# Substitutions in a minibinder against a VgrG3-like protein

The target is the type VI secretion system spike protein VgrG3-like C-terminal domain-containing protein from Novosphingobium.

Target sequence: MNSIAFNRKPIFDAVRRLLERGFTQAEVEMLDRAIDLALGVIVSSVRRKLGSLSEHFESGGRGPGTVSGGQGDPGGVSYGTYQLSSRTGTAAKFMQAEGSVWARAFGKAVPGGAAFSRVWREVADREPEAFGAAQHAFIERTHYRPVVAGVLKETGLDLDARHQALRDATWSVAVQHGGAARILACAVKETDKRASRNDAAPYDRALLEAIYAHRGAYVLRVANRASATSARTLRSIVKNRYPAELKEALAMLDAG

Starting minibinder: MERLFRKLADIFRSLFEKYDPEPSVINRAAGILLRAVLPILESSGGITDDQYERIDDFIEEYAR

Here is the predicted structure of the unmutated complex.
Amino acid sequence: MNSIAFNRKPIFDAVRRLLERGFTQAEVEMLDRAIDLALGVIVSSVRRKLGSLSEHFESGGRGPGTVSGGQGDPGGVSYGTYQLSSRTGTAAKFMQAEGSVWARAFGKAVPGGAAFSRVWREVADREPEAFGAAQHAFIERTHYRPVVAGVLKETGLDLDARHQALRDATWSVAVQHGGAARILACAVKETDKRASRNDAAPYDRALLEAIYAHRGAYVLRVANRASATSARTLRSIVKNRYPAELKEALAMLDAG
Amino acid sequence: MERLFRKLADIFRSLFEKYDPEPSVINRAAGILLRAVLPILESSGGITDDQYERIDDFIEEYAR
Repeated sequence: MNSIAFNRKPIFDAVRRLLERGFTQAEVEMLDRAIDLALGVIVSSVRRKLGSLSEHFESGGRGPGTVSGGQGDPGGVSYGTYQLSSRTGTAAKFMQAEGSVWARAFGKAVPGGAAFSRVWREVADREPEAFGAAQHAFIERTHYRPVVAGVLKETGLDLDARHQALRDATWSVAVQHGGAARILACAVKETDKRASRNDAAPYDRALLEAIYAHRGAYVLRVANRASATSARTLRSIVKNRYPAELKEALAMLDAG
Repeated sequence: MERLFRKLADIFRSLFEKYDPEPSVINRAAGILLRAVLPILESSGGITDDQYERIDDFIEEYAR
């Protein structure tokens, strides 16, 4: 959590002086969201970036300006590093929140349309770091944070307070799976039977191993009900990606 | 108006300097705040479309 004690009053005072009036509630909310995003950019630059463990698997070489799919595609158009969907409304939700900083550039253009796709690429080309940071912040807020909160509620363990390797493993599970909180909570409960939370390094190692075991088992169950092509991909992920990702996470843990 | 946005940018930058980030990161953070301010000013009727475009260009250059 970006719970830096940051005094927002100077920002509001400076803007109020420029406006020579008070703020509407909508204006306060917009400025607060921008402050949250700006602070997130600062914190990420002085701390290890959340989600680096799985980045190359998640992005597939995609950048913040990537536009995938086409007009008339039943699956819709997918935007950016995390492939925010026009069909599911995820791209629109991003534009109402972290992306709202660029709302004027998009005007009335709607996700999935050619004009929206063109502006998305233009914004990313002009401001790749800021726009990329907004996409990352959206995923953190909508995927990572709810999963951490759900696991904390169910198990009492705050995964965000553990080693960076566990924070990144949590990110990886949260981004990929709708059932992420269940996978993680099951792993925590299993680990609690075998290790003490107070013995941090052995506990965190056992938990990482349990996370990837439960994740693998879940994906294999999905594969058993999938088409032959999808099943092959899912089994390859379990056989190849997850062991490599776990090895990297354990190396992060051993490095300190 | 552009001058006022430059002063505002300096104020915002100064608020983030204590975290010792790279200069481009400070500019990017301040630029995010400036970009939120611009439509607030527009809704007040305090700037023309031409002023908006020039300030938008300034913010883009500043936050690059």

Every structure and outcome here is a computed prediction, and none comes from measurement.

## Variant 1: I32F

Ile32, in the binder's second helix, rests against target Ala34, Leu37 and Ala38. With phenylalanine here, predicted binding is essentially unchanged, and the starting design remains the current lead. The ring reaches target Val41, Trp102 and Ala130 but leaves Ala34, so gains and losses may cancel.

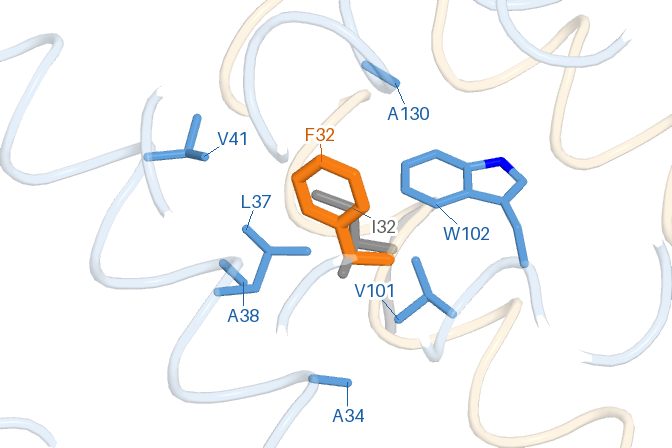
I32F near target Ala34, Leu37, Ala38 and Trp102, with the old side chain gray, the new one orange and target residues blue. Each close-up shows one of several predicted models, with close polar atoms joined by dashes; the discussion ignores those that don't recur across predictions.

## Variant 2: Y19V

Tyr19, in the binder's first helix, touches target Ile4, Phe6 and Ile42. The valine variant is predicted to bind about as tightly as the current lead. Val19 meets target Val46 instead, and other contacts along the helix shift, suggesting that repositioning makes up for the missing ring.

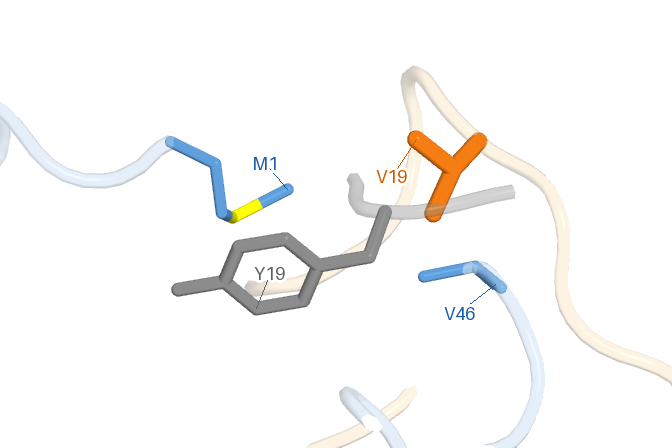
Y19V beside target Met1 and Val46, with the old binder laid onto the new pose.

## Variant 3: V37W

Tryptophan replaces Val37, a second-helix residue that contacts target Val15. Predicted affinity is lower, and the substitution is dropped. Trp37 still touches Val15 without finding new partners, while binder Ile11 loses target Ala14. The bulky ring may disturb the fit nearby.

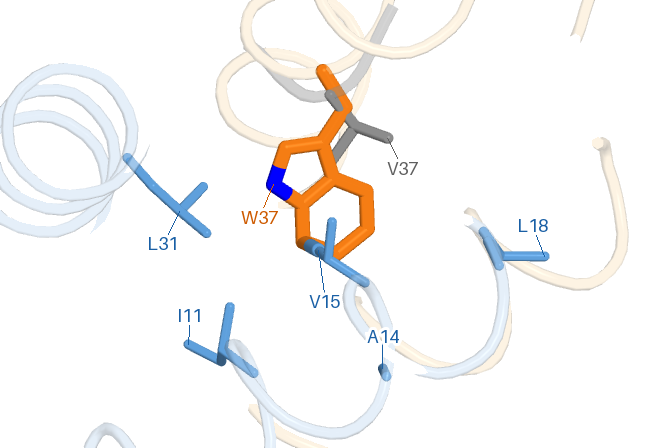
V37W among target Ile11, Ala14, Val15, Leu18 and Leu31.

## Variant 4: I11F and R28Q

Binder Ile11, in the first helix, touches target Ala14, while Arg28, in the second, lies against target Glu129 and Ala130. With phenylalanine and glutamine in their places, the variant is expected to be a stronger binder and becomes the current lead.

Phe11 meets target Phe6, Pro10 and Ile11. Gln28 hydrogen-bonds to the target backbone at Glu129 and Ala130, a role suited to an amide, which can both donate and accept. Either substitution could contribute, and this variant cannot separate them.

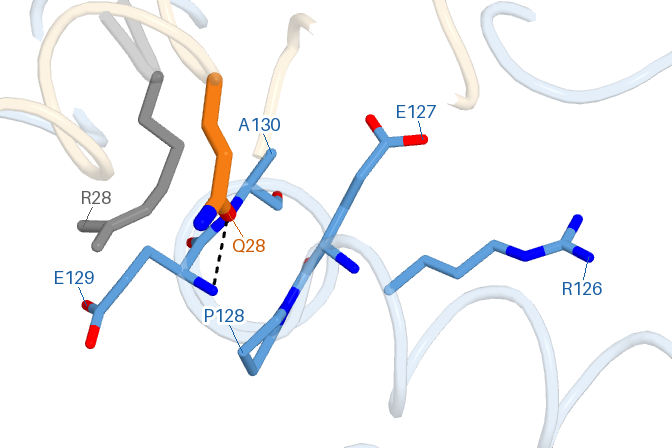
R28Q beside the target stretch from Arg126 to Ala130.

## Variant 5: L15Y

Leu15, in the binder's first helix, leans on target Phe6. Tyrosine leaves predicted binding about the same and is not kept. It retains that contact and adds a hydrogen bond to the backbone of target Asn2. A bond so near the chain's end, where flexibility is common, may be worth little.

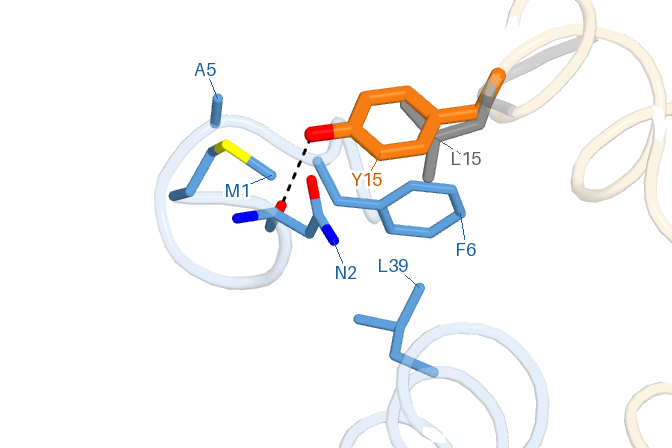
L15Y near target Asn2, Phe6 and Leu39.

## Variant 6: D20G

Asp20, in the loop after the binder's first helix, makes a backbone hydrogen bond with target Lys49. The glycine variant is predicted to bind more tightly, so D20G joins I11F and R28Q in the current lead.

Gly20 only grazes target Val46, but binder Phe11 gains target Ala14, and binder Phe12 and Leu15 gain target Ile11. Some other contacts go, including a close approach between the positive charges of binder Lys7 and target Arg17. Glycine's backbone freedom may let the first helix settle more comfortably.

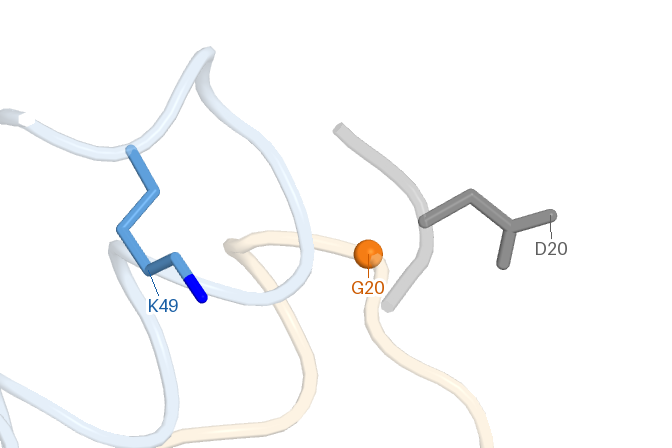
D20G shown with target Lys49.

## Variant 7: V25I and L41N

Both substitutions fall in the binder's second helix, where Val25 touches target Val41, Ser45 and Glu129, and Leu41 meets target Leu18 and Leu19. Predicted binding is greatly reduced, and the pair is discarded. Ile25 loses target Val41, and Asn41 loses target Leu18. A polar amide facing leucines is a plausible cause, though this pair alone cannot show it.

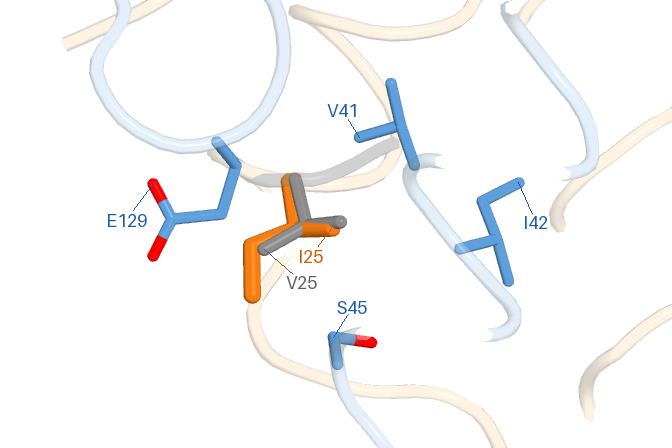
V25I among target Val41, Ile42, Ser45 and Glu129.

## Variant 8: L41N

Here asparagine alone replaces binder Leu41, the partner of target Leu18 and Leu19. Predicted affinity is far lower than for the current lead. Asn41 keeps only Leu19, and a new contact from binder Phe5 to target Leu18 does not compensate. This substitution suffices for a large loss, probably because an amide covers a hydrophobic patch poorly.

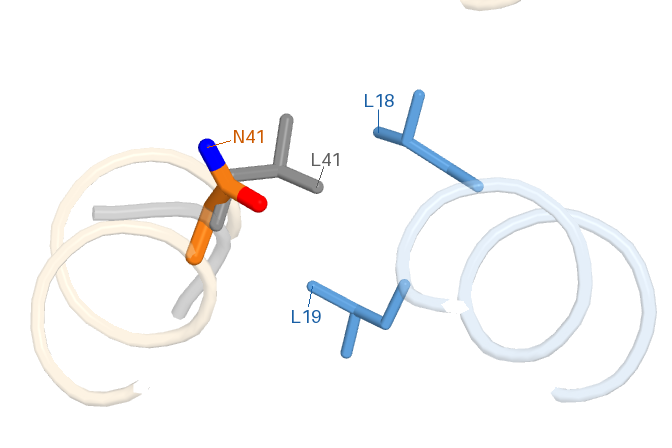
L41N facing target Leu18 and Leu19.

## Variant 9: V25I

Binder Val25, next to target Val41, Ser45 and Glu129, now becomes isoleucine on its own. Predicted binding is effectively unchanged, and the current lead stands. Ile25 keeps Ser45 and Glu129 while losing Val41. The site seems to tolerate the extra carbon, which points to L41N as the liability in variant 7.

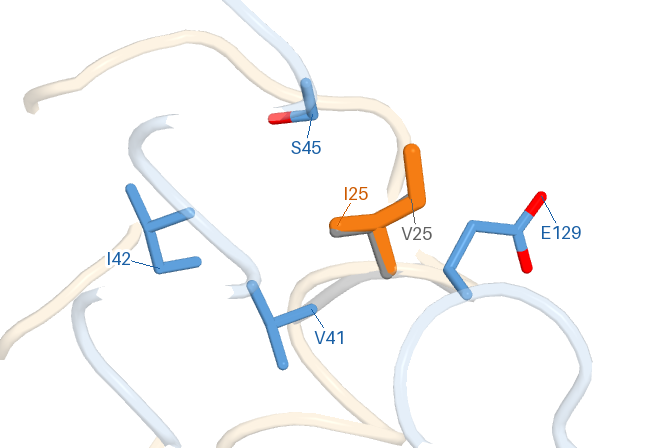
V25I with target Val41, Ile42, Ser45 and Glu129.

## Variant 10: L33V and G46K

Leu33, in the binder's second helix, nestles against target Ala34, Ile35 and Ala38, while Gly46, in a binder loop, has no steady partner. With valine and lysine, the variant is expected to be a much weaker binder and is set aside.

Val33 reaches only Ile35. Lys46 touches target Leu19 and forms a salt bridge with Glu20. Lost hydrophobic contact may outweigh these additions, although the lysine could carry its own cost.

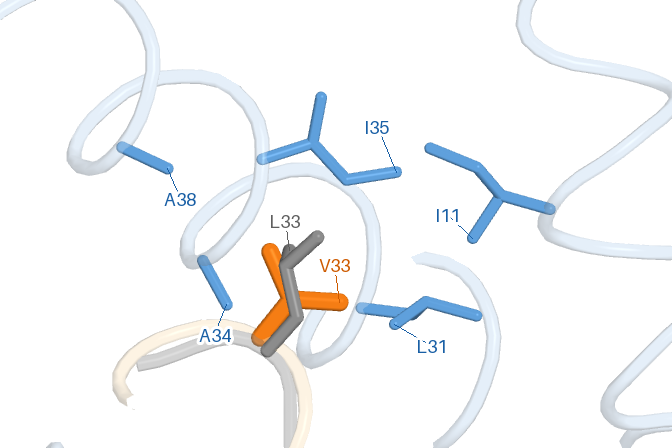
L33V among target Ile11, Leu31, Ala34, Ile35 and Ala38.

## Variant 11: L33V

The only substitution shortens binder Leu33, which spans target Ala34, Ile35 and Ala38. The variant is predicted to bind more weakly than the current lead. Valine again loses the alanines, apparently being too short to fill the space. The drop is smaller than in variant 10, suggesting that G46K adds harm there despite its salt bridge.

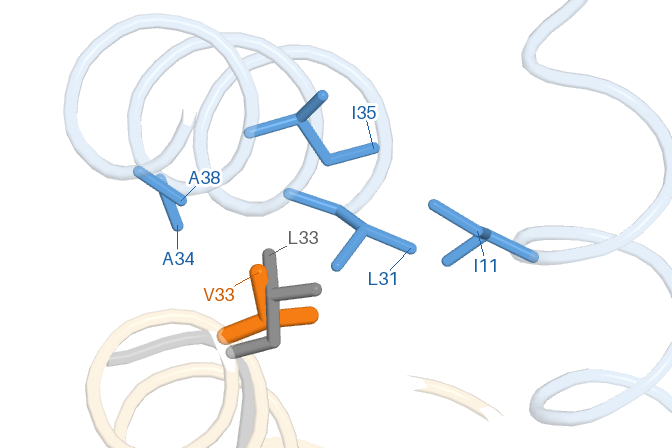
L33V facing target Ala34, Ile35 and Ala38.

## Variant 12: L33V and E60V

Valines replace both binder Leu33, beside target Ala34, Ile35 and Ala38, and Glu60, a third-helix residue salt-bridged to target Arg126. Predicted affinity is much lower, and neither is kept. Val33 holds only Ile35, while Val60 touches target Arg126 and Glu127 without any charge pairing. The loss exceeds that of L33V alone, so the salt bridge probably matters.

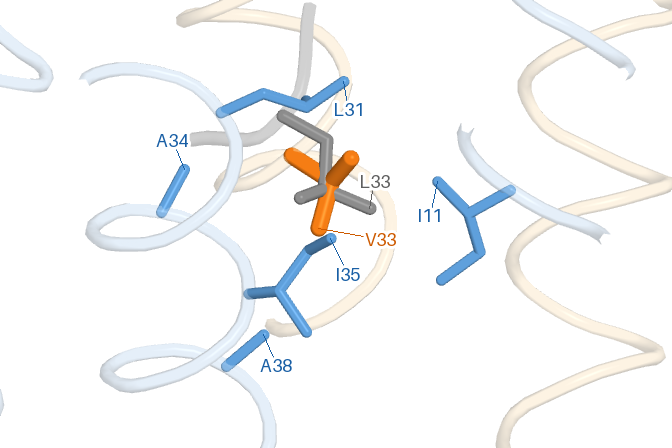
L33V near target Leu31, Ala34, Ile35 and Ala38.

## Variant 13: E53R and A63L

In the binder's third helix, Glu53 forms a salt bridge with target Arg104, and Ala63 touches target Glu127. With arginine and leucine, predicted binding is reduced, so the current lead stays. Neither new side chain keeps a steady target contact. Reversing the charge near Arg104 is a likely cost, but its share cannot be separated from that of A63L.

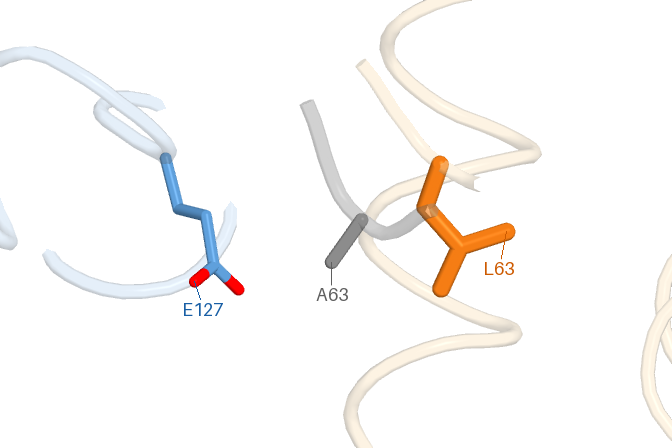
A63L shown with target Glu127.

## Variant 14: E53D

Aspartate shortens binder Glu53, the salt-bridge partner of target Arg104. Predicted affinity is about level with the current lead, which keeps glutamate. Asp53 preserves the bridge, suggesting that charge counts for more than length here.

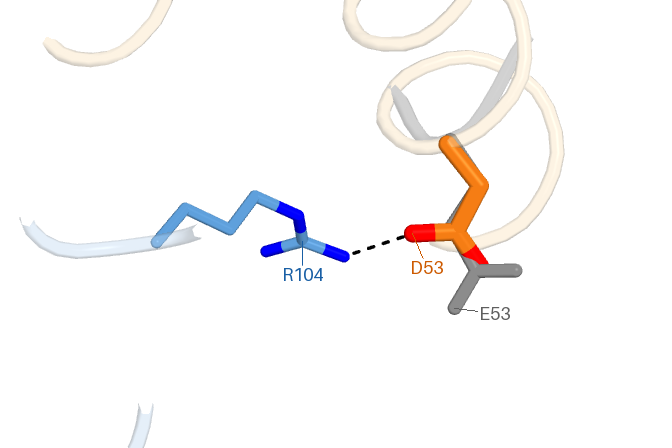
E53D beside target Arg104.

## Variant 15: Q28P and L41I

Binder Gln28 hydrogen-bonds with target Glu129 and Ala130, and binder Leu41 covers target Leu18 and Leu19. With proline and isoleucine, the variant is predicted to bind far more weakly and is dropped.

Ile41 still meets those leucines, whereas Pro28 loses the hydrogen bonds and scarcely reaches the target. Proline also tends to disrupt helices, making it the likelier cause, though neither substitution is tested alone.

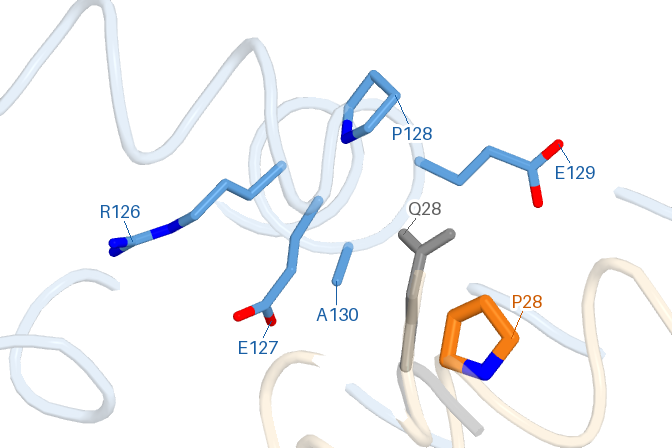
Q28P alongside target Arg126 through Ala130.

## Variant 16: Q28R

This substitution restores the starting arginine in place of binder Gln28, which touches target Glu127 and hydrogen-bonds with Glu129 and Ala130. Predicted binding is sharply reduced, and glutamine stays. Arg28 lies against Glu129 without those bonds, so opposite charge seems a poor replacement for a well-placed amide. This supports a contribution from R28Q in variant 4, while that of I11F remains unknown.

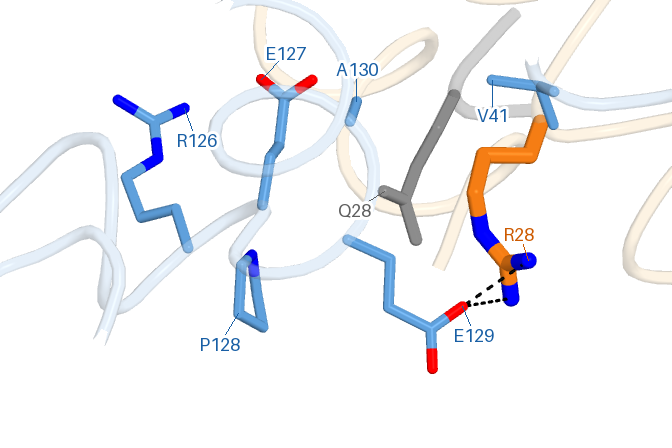
Q28R near target Val41, Glu127, Glu129 and Ala130.

## Variant 17: L41A

Alanine trims binder Leu41, which rests on target Leu18 and Leu19. The variant is expected to be a far weaker binder than the current lead. Ala41 hardly reaches either leucine, although binder Met1 and Phe5 pick up Leu18. Since nonpolar alanine also fares badly, the problem it shares with asparagine is probably lost hydrophobic bulk.

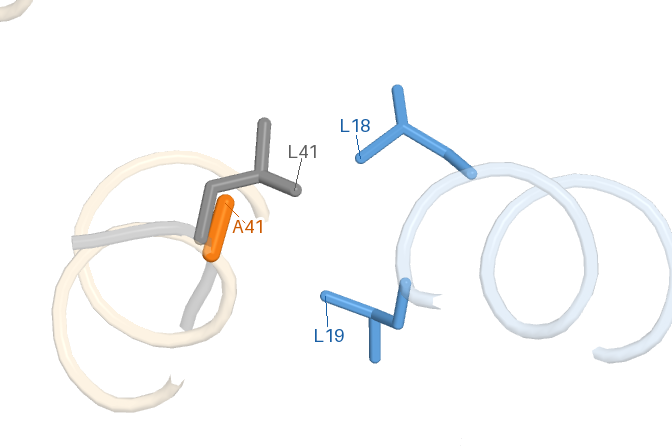
L41A opposite target Leu18 and Leu19.

## The design with I11F, D20G and R28Q

The best design overall is variant 6, whose predicted affinity is far higher than that of the starting minibinder.

Final sequence: MERLFRKLADFFRSLFEKYGPEPSVINQAAGILLRAVLPILESSGGITDDQYERIDDFIEEYAR

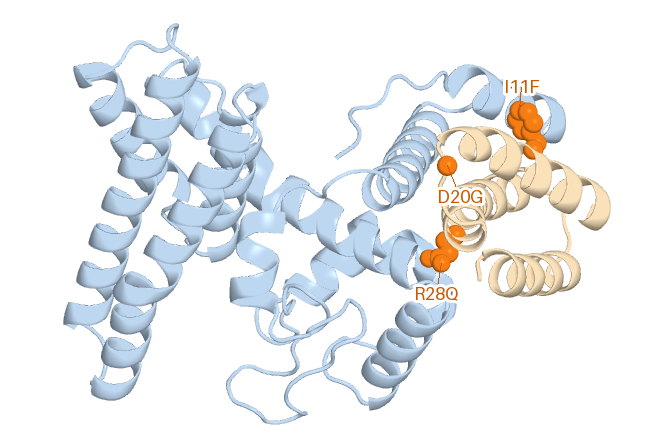
The whole final complex, with the target pale blue, the binder pale orange and the I11F, D20G and R28Q positions as orange spheres.

## What this target wants from a binder

The predictions favor a broad hydrophobic face on the binder's first two helices. The clearest preferences are for leucine at position 41, against target Leu18 and Leu19, and at position 33, against target Ala34, Ile35 and Ala38. Binder Phe16, Ala29 and Ile40 also belong to this face but are untested. Positions 15, 19, 25 and 32 tolerate the alternatives tried without predicted gain.

Around that face, the predictions favor glutamine at binder position 28 for hydrogen bonds to the target backbone, and glycine in the loop at position 20. With less certainty, they favor acidic residues at positions 53 and 60, opposite target Arg104 and Arg126.

They argue against shrinking binder Leu33 or Leu41, and against tryptophan at position 37 or arginine at 28. Proline at 28, lysine at 46, arginine at 53 and leucine at 63 also call for caution, though each appears only alongside another substitution.